User: The target is the Rho-binding antiterminator from Marinobacter: MSASNPSPATMSWTLQQRLQEYARAMKLAEIIYQDPNGQVCVVHGVIRDVLSRAGRDFVVLGKGQVVSADHIIMIDGERLTKE

The starting design is a 94-residue minibinder: MSERERRYRRAARRFVRLLRRAGFEVSLPPKPPEKDSEISMSIGPERKSKKTGKRMVVLSYIDPKTGKRKSREMPRKTALEIFEQYRKYQREAR

A model of the two together, with the target as the first chain:
């Protein structure tokens, strides 16, 4: 879905492209995120896909876990800024 | 032994030490784990402990030997130390 109506959950174009590159290369990543229960989680695995649905972006991990991009704190030690 | 293997072993030894101090029974593989990792470690929100009355977090860890989740209540500072050493260990396992 195009970002004609962006929302707070939509990640920046640069970050989306970076994650797409991870998925295409099947690159191992360290992802730190907050789950819906407020737990801070670290995963070390492959990004399988980056999906956009209803104006929201999601990252699918190697075991099928789906993480909202809005809840990602850090990737490979680089903190994500919500600008 | 390569420099990469030395860094991995050093990080792994420190991680095991911290986990054992926190009460986990753990041993590490001699080589990096498989690629497709699950959620391996998490820290819950801080809450008042039923046992001690003090504010604690629950740190959860998936034991690579058994695949079972193990959890322990601990001060937030301790949990963060373990979390950070786990991150270092995982970076060296690549």
């Amino acid at each position: 879905m195009s970002a004609s109506n962006p929302s707070p959950a939509t990640m920046s174009w640069t970050l989306q492209q970076r994650l797409q590159e991870y998925a295409r290369a099947m690159k191992l990543a360290e992802i730190i995120y907050q789950d819906p229960n407020g737990q801070v989680c670290v995963v070390h695995g492959v990004i399988r896909d980056v999906l956009s649905r209803a104006g929201r972006d999601f990252v699918v991990l190697g075991k099928g876990q789906v993480v909202s991009a809005d809840h990602i704190i850090m990737i490979d030690g680089e903190r994500l800024t919500k600008e | 032994m390569s420099e990469r293997e030395r860094r991995y072993r050093r990080a792994a030894r420190r991680f095991v030490r911290l986990l054992r101090r926190a009460g986990f029974e753990v041993s590490l593989p001699p080589k990096p784990p498989e690629k497709d990792s699950e959620i391996s470690m998490s820290i819950g929100p801080e809450r008042k402990s039923k046992k001690t009355g003090k504010r604690m977090v629950v740190l959860s860890y998936i034991d690579p030997k058994t695949g079972k989740r193990k959890s322990r209540e601990m001060p937030r500072k301790t949990a963060l130390e373990i979390f950070e050493q786990y991150r270092k260990y995982q970076r060296e396992a690549r």

Where do they meet?

Expert: The binder's first strand pairs with a target strand, with backbone hydrogen bonds from M41 and I43 to target V42 and V40. Its second helix lays F83, Y86, R87 and Q90 across target E30, I32, C41, V42 and H44. In the binder's loops, E38 and R94 form salt bridges with target K63 and D76. All structures and changes in binding described here are computed, not measured.

User: What does D36G do in the loop before the binder's first strand?

Expert: Predicted binding stays about the same, so the starting design remains the template, the best design so far. D36 has no stable target contact. Glycine grazes target L28 and H44, while binder R94 loses its salt bridge to target D76.

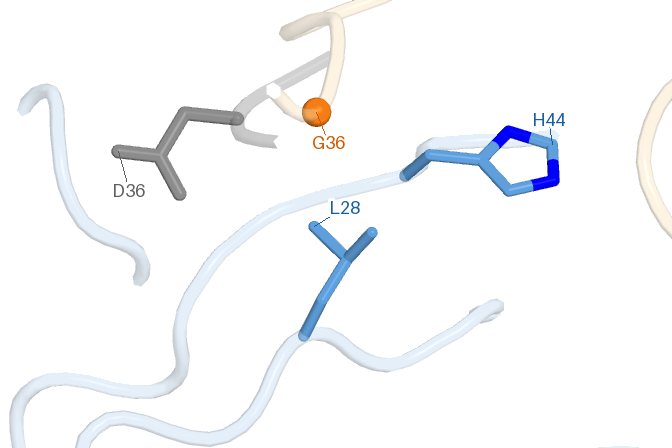
D36G near target L28 and H44, with the old binder overlaid on the new pose and, as in all close-ups, the old side chain gray, the new orange and target residues blue. Each close-up shows one of several predicted models, with close polar atoms joined by dashes; the text goes by what most predictions agree on, which may be fewer bonds.

User: And R87A, in the second helix?

Expert: This variant is a poorer predicted binder. R87 lies against target E30 and I32 and pairs its charge with E30. Alanine has neither the reach nor the charge, which may be why the binder cannot be placed reliably.

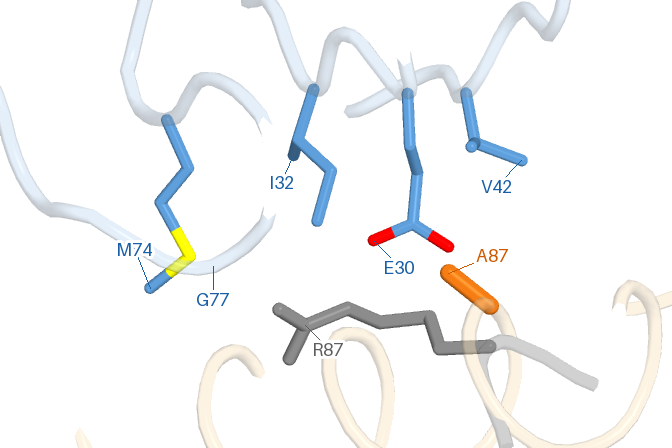
R87A with target E30, I32, V42, M74 and G77.

User: How does S42W fare?

Expert: It brings a large predicted loss. The strand's small serine hydrogen-bonds to target Q39 and sits against C41. Tryptophan leaves the pose uncertain, suggesting too little room for its rings.

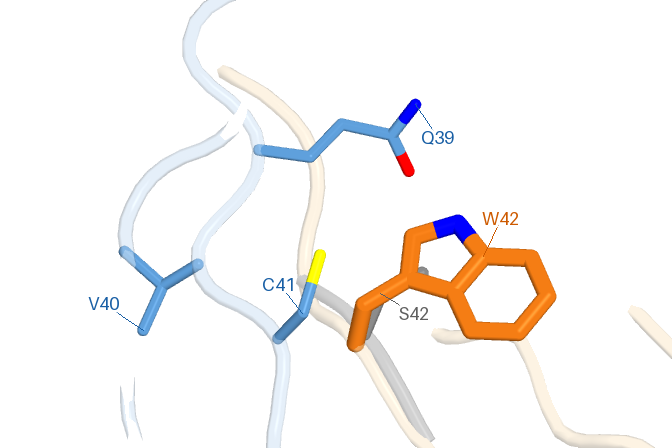
S42W overlaid on the earlier pose, beside target Q39, V40 and C41.

User: What about Q90R?

Expert: It is predicted to boost binding and becomes the template. Both side chains rest on target H44 from the second helix, so the contacts alone do not explain the gain.

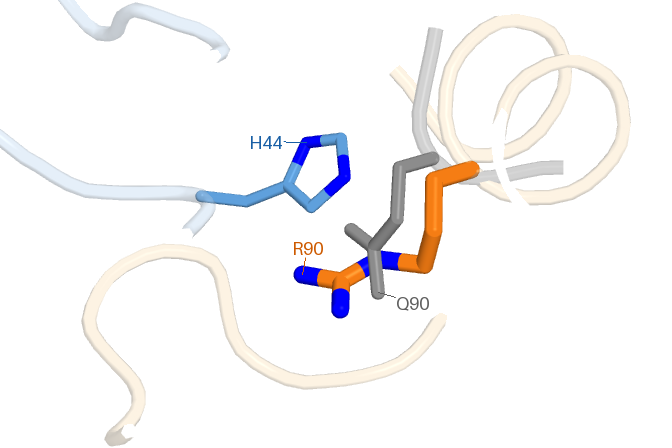
Q90R beside target H44.

User: What happens with S37D?

Expert: The variant is a better predicted binder, and D37 is carried forward. This loop position gives up a backbone hydrogen bond with target H44 for glancing contact with L28, H44 and G45, which leaves the improvement unexplained.

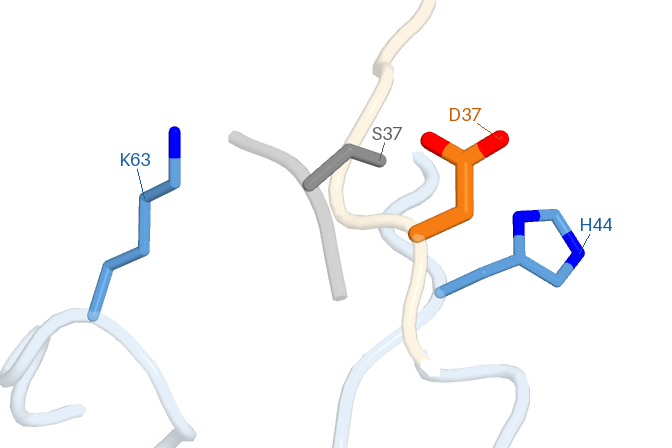
S37D with target H44 and K63.

User: How about R87Y?

Expert: It is predicted to diminish binding sharply. Tyrosine cannot reproduce arginine's salt bridge with target E30, and no dependable pose emerges. Its rigid ring may fit poorly where the flexible arginine lies over E30 and I32.

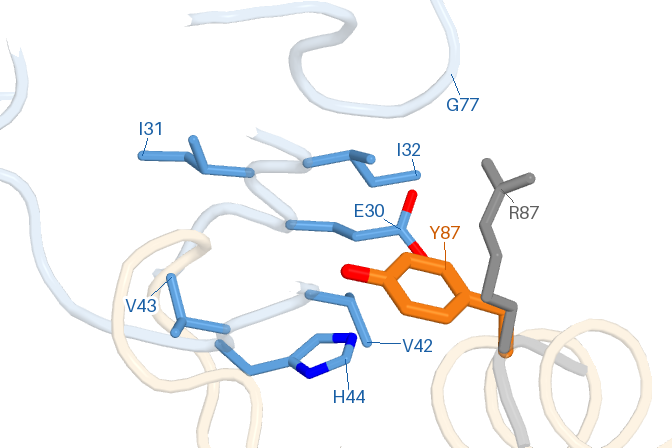
R87Y overlaid on the earlier pose, with target residues including E30, I32 and V42.

User: And I43R, in the first strand?

Expert: This is a much poorer predicted binder. The backbone bond to target V40 survives and arginine adds packing there, but binder S42 no longer rests against target Q39. A long, charged side chain may disturb how the strand sits.

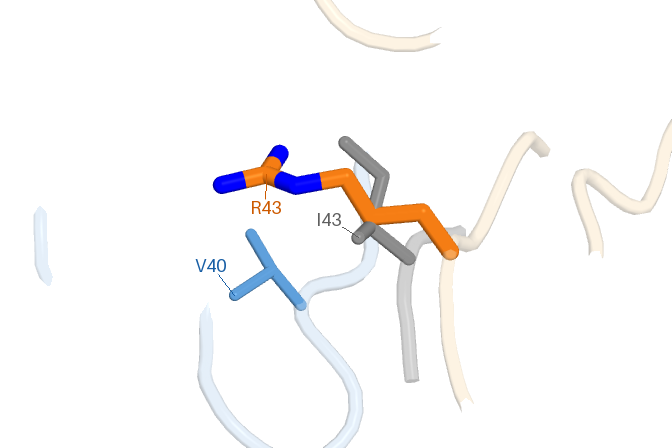
I43R beside target V40.

User: What does M41W do?

Expert: The predicted loss is large. M41 pairs through its backbone with target V42, whereas the tryptophan variant has no trustworthy placement. The bulky ring system plausibly interferes with strand pairing.

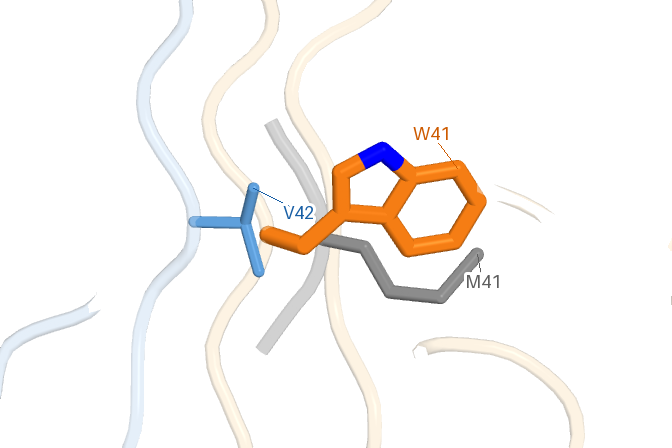
M41W beside target V42.

User: What comes of I39P?

Expert: A predicted gain, and it joins the template. Isoleucine only skims target V42, V43 and H44, while proline settles against C41. Binder D36 now hydrogen-bonds to the backbone and side chain of target H44, although E38 stops packing against target K63. Proline restricts the backbone, so it may shape the loop to bring D36 into place.

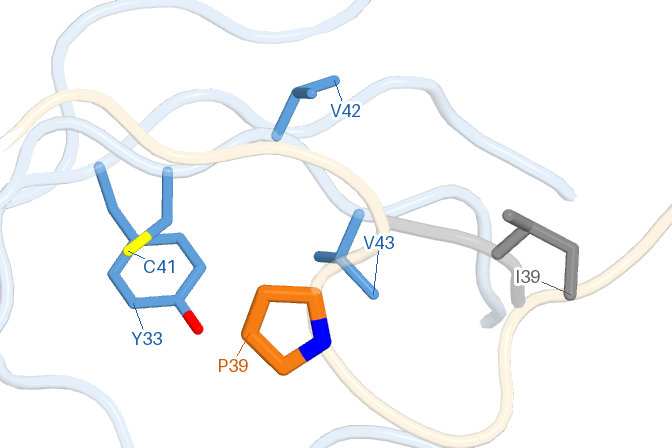
I39P with target Y33, C41, V42 and V43, the old binder overlaid on the new pose.

User: And E34L, earlier in that loop?

Expert: Predicted binding is essentially unchanged, so E34 stays. Glutamate brushes target L28 and H44. Leucine makes firmer hydrophobic contact with L28, to no evident benefit.

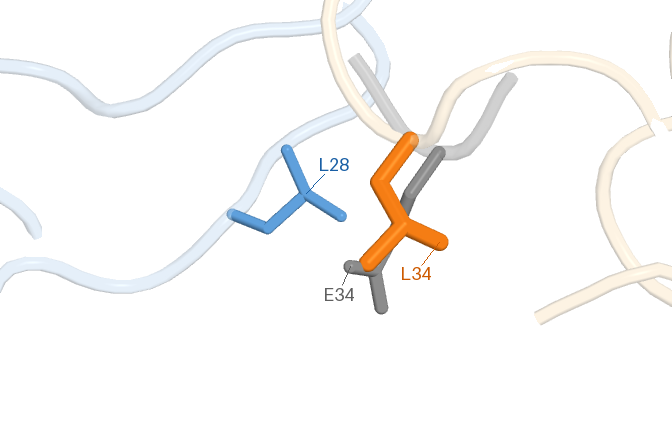
E34L beside target L28.

User: How does I43M compare?

Expert: It is predicted to bind about as well, and the template keeps I43. The backbone bond with target V40 persists. Given the arginine result, this position seems to prefer a hydrophobic side chain, branched or not.

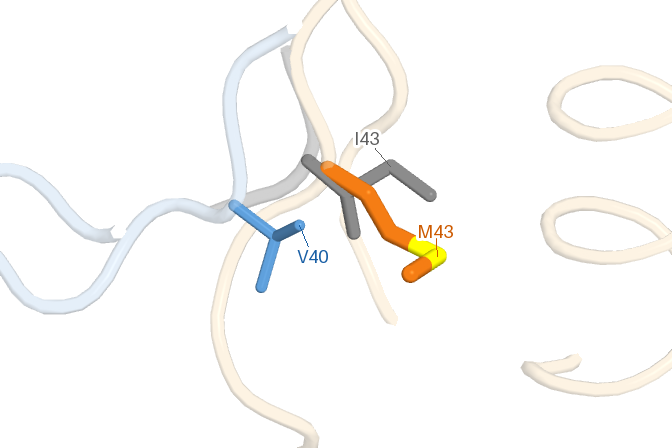
I43M beside target V40.

User: What about the charge reversal K35E?

Expert: It is predicted to boost binding and is carried forward. Lysine lies against target L28, whereas glutamate contacts G45, V46 and K63 and hydrogen-bonds to the V46 backbone. The backbone of binder D36 also gains a hydrogen bond to target Q65, and R94 gains packing against target L28. Unlike lysine, glutamate can accept a hydrogen bond through its side chain, and the positive K63 may help draw it over.

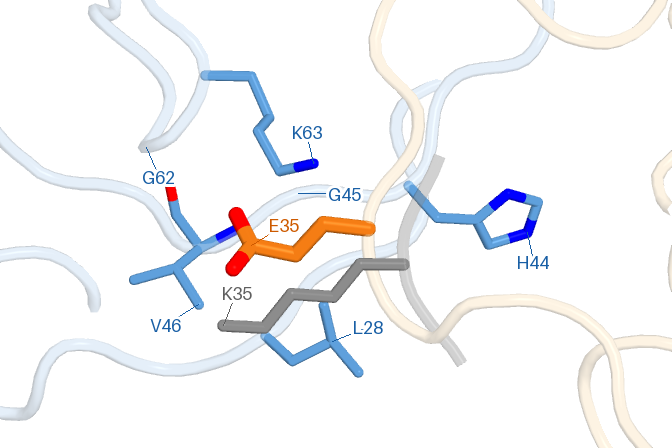
K35E with target L28, H44, G45, V46, G62 and K63.

User: What does M41Y give?

Expert: A poorer predicted binder. The backbone bond to target V42 remains, so the contacts show no cause. Together with M41W, it suggests that aromatic bulk suits this strand position badly.

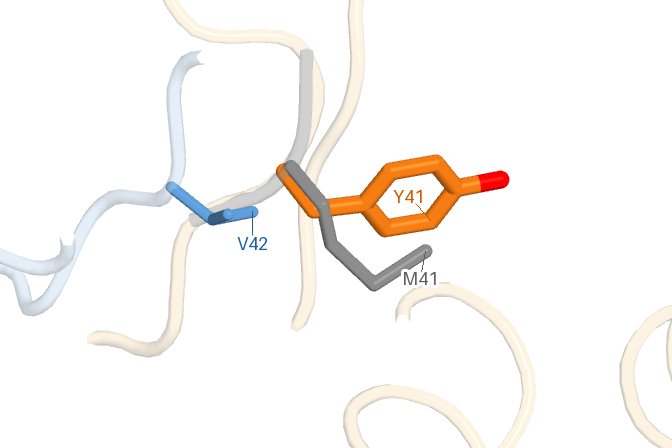
M41Y beside target V42.

User: And M56E, in the third strand?

Expert: There is no appreciable predicted change, and M56 is retained. Neither side chain makes lasting contact with the target.

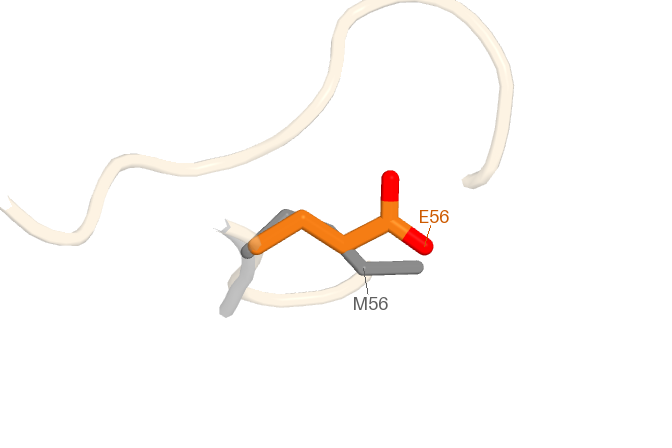
M56E, with no target residue close enough to draw.

User: How does E34K turn out?

Expert: Predicted binding holds level, leaving the template as it is. Lysine, like glutamate, only grazes target L28 and H44, so charge appears to matter little at this loop position.

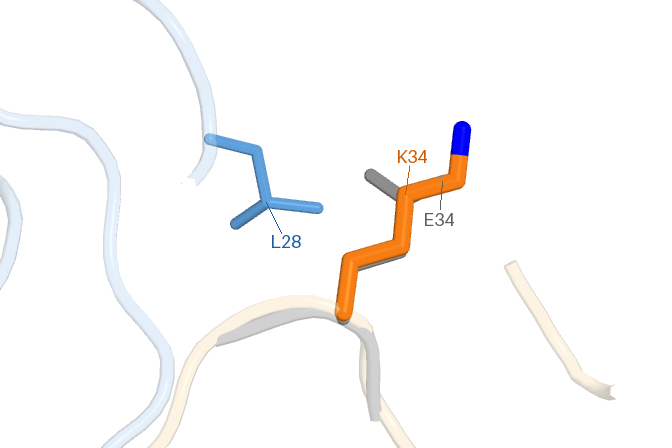
E34K beside target L28.

User: What happens with R87V?

Expert: Predicted binding is about equal, and R87 stays. Valine loses the salt bridge and only lightly meets target E30, I32 and V42. However, binder R91 now pairs with E30, and F83 gains packing on target V40 and C41. These contacts may compensate, so arginine at 87 is not indispensable. Alanine and tyrosine belong to earlier templates, which limits the comparison.

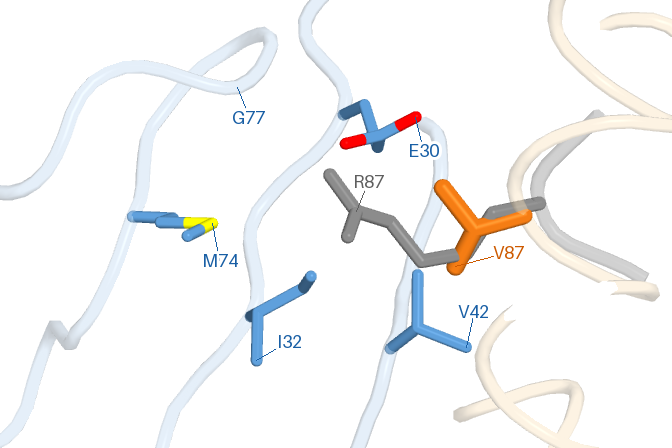
R87V with target E30, I32, V42, M74 and G77.

User: And E38I?

Expert: The prediction is neutral, and the replacement is not kept. In this template, either loop residue makes only marginal contact with target V43 and Q65.

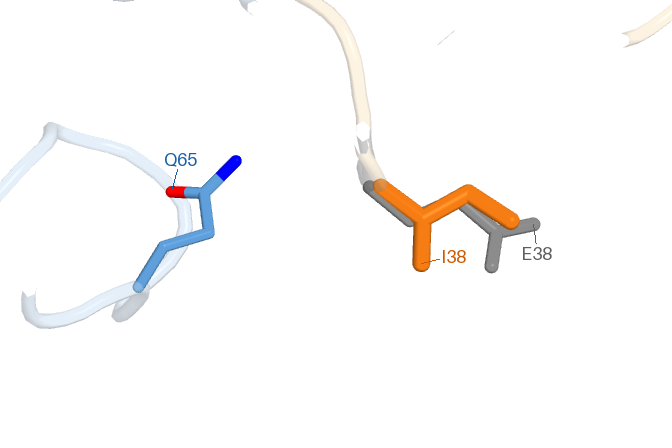
E38I beside target Q65.

User: What about R90L?

Expert: It is predicted to diminish binding. In the current template, R90 both rests on target H44 and hydrogen-bonds to it. Leucine keeps only the packing. The missing bond probably outweighs a new contact between binder D36 and target V43.

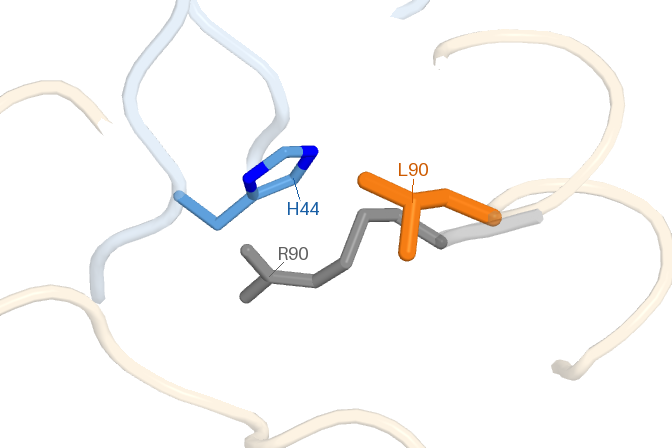
R90L beside target H44.

User: What does D36G do on the current template?

Expert: Here it gives a predicted loss. Glycine keeps the backbone pairing with target H44 but loses aspartate's other hydrogen bonds and packing there, plus the bond to Q65. Binder E35 comes off target K63, and D37 trades its K63 salt bridge and Q65 bond for contacts with target L61, G62 and the K63 backbone. A replacement that is neutral in the starting design likely costs more now because D36 is engaged.

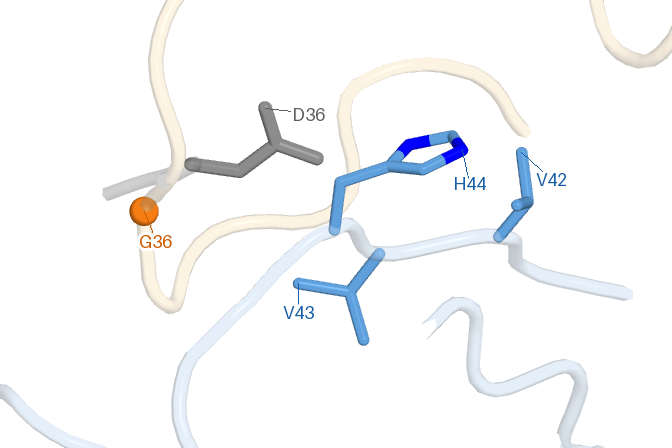
D36G with target V42, V43 and H44.

User: Which design is best overall?

Expert: The template carrying K35E+S37D+I39P+Q90R is a far better predicted binder than the start, with a confidently modelled interface. Its sequence is: MSERERRYRRAARRFVRLLRRAGFEVSLPPKPPEEDDEPSMSIGPERKSKKTGKRMVVLSYIDPKTGKRKSREMPRKTALEIFEQYRKYRREAR

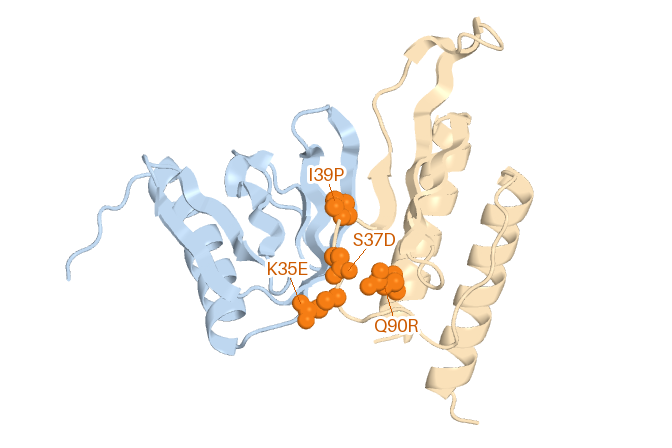
The final complex, with the target pale blue, the binder pale orange and side chains that differ from the start as orange spheres.

User: What does this target want from a binder?

Expert: The predictions favor a strand paired with target V40 and V42, with methionine at binder position 41, a small polar serine at 42, and isoleucine or methionine at 43. Ahead of it, they favor an acidic loop followed by P39, in which E35 reaches the target V46 backbone, D36 hydrogen-bonds to target H44 and D37 pairs with target K63.

On the helix, F83 and Y86 cover the hydrophobic patch around target I32 and V42, and R94 beyond them meets target L28 and D76, though no variant tests these positions. Arginine is favored at 90, against target H44. Target E30 appears to want a positive partner, supplied by binder R87 or, with valine there, R91.

Binder positions 34, 38 and 56 tolerate the replacements tried. The predictions disfavor aromatic bulk at 41, 42 and 87, arginine at 43, alanine at 87, leucine at 90, and glycine at 36 once that residue engages target H44.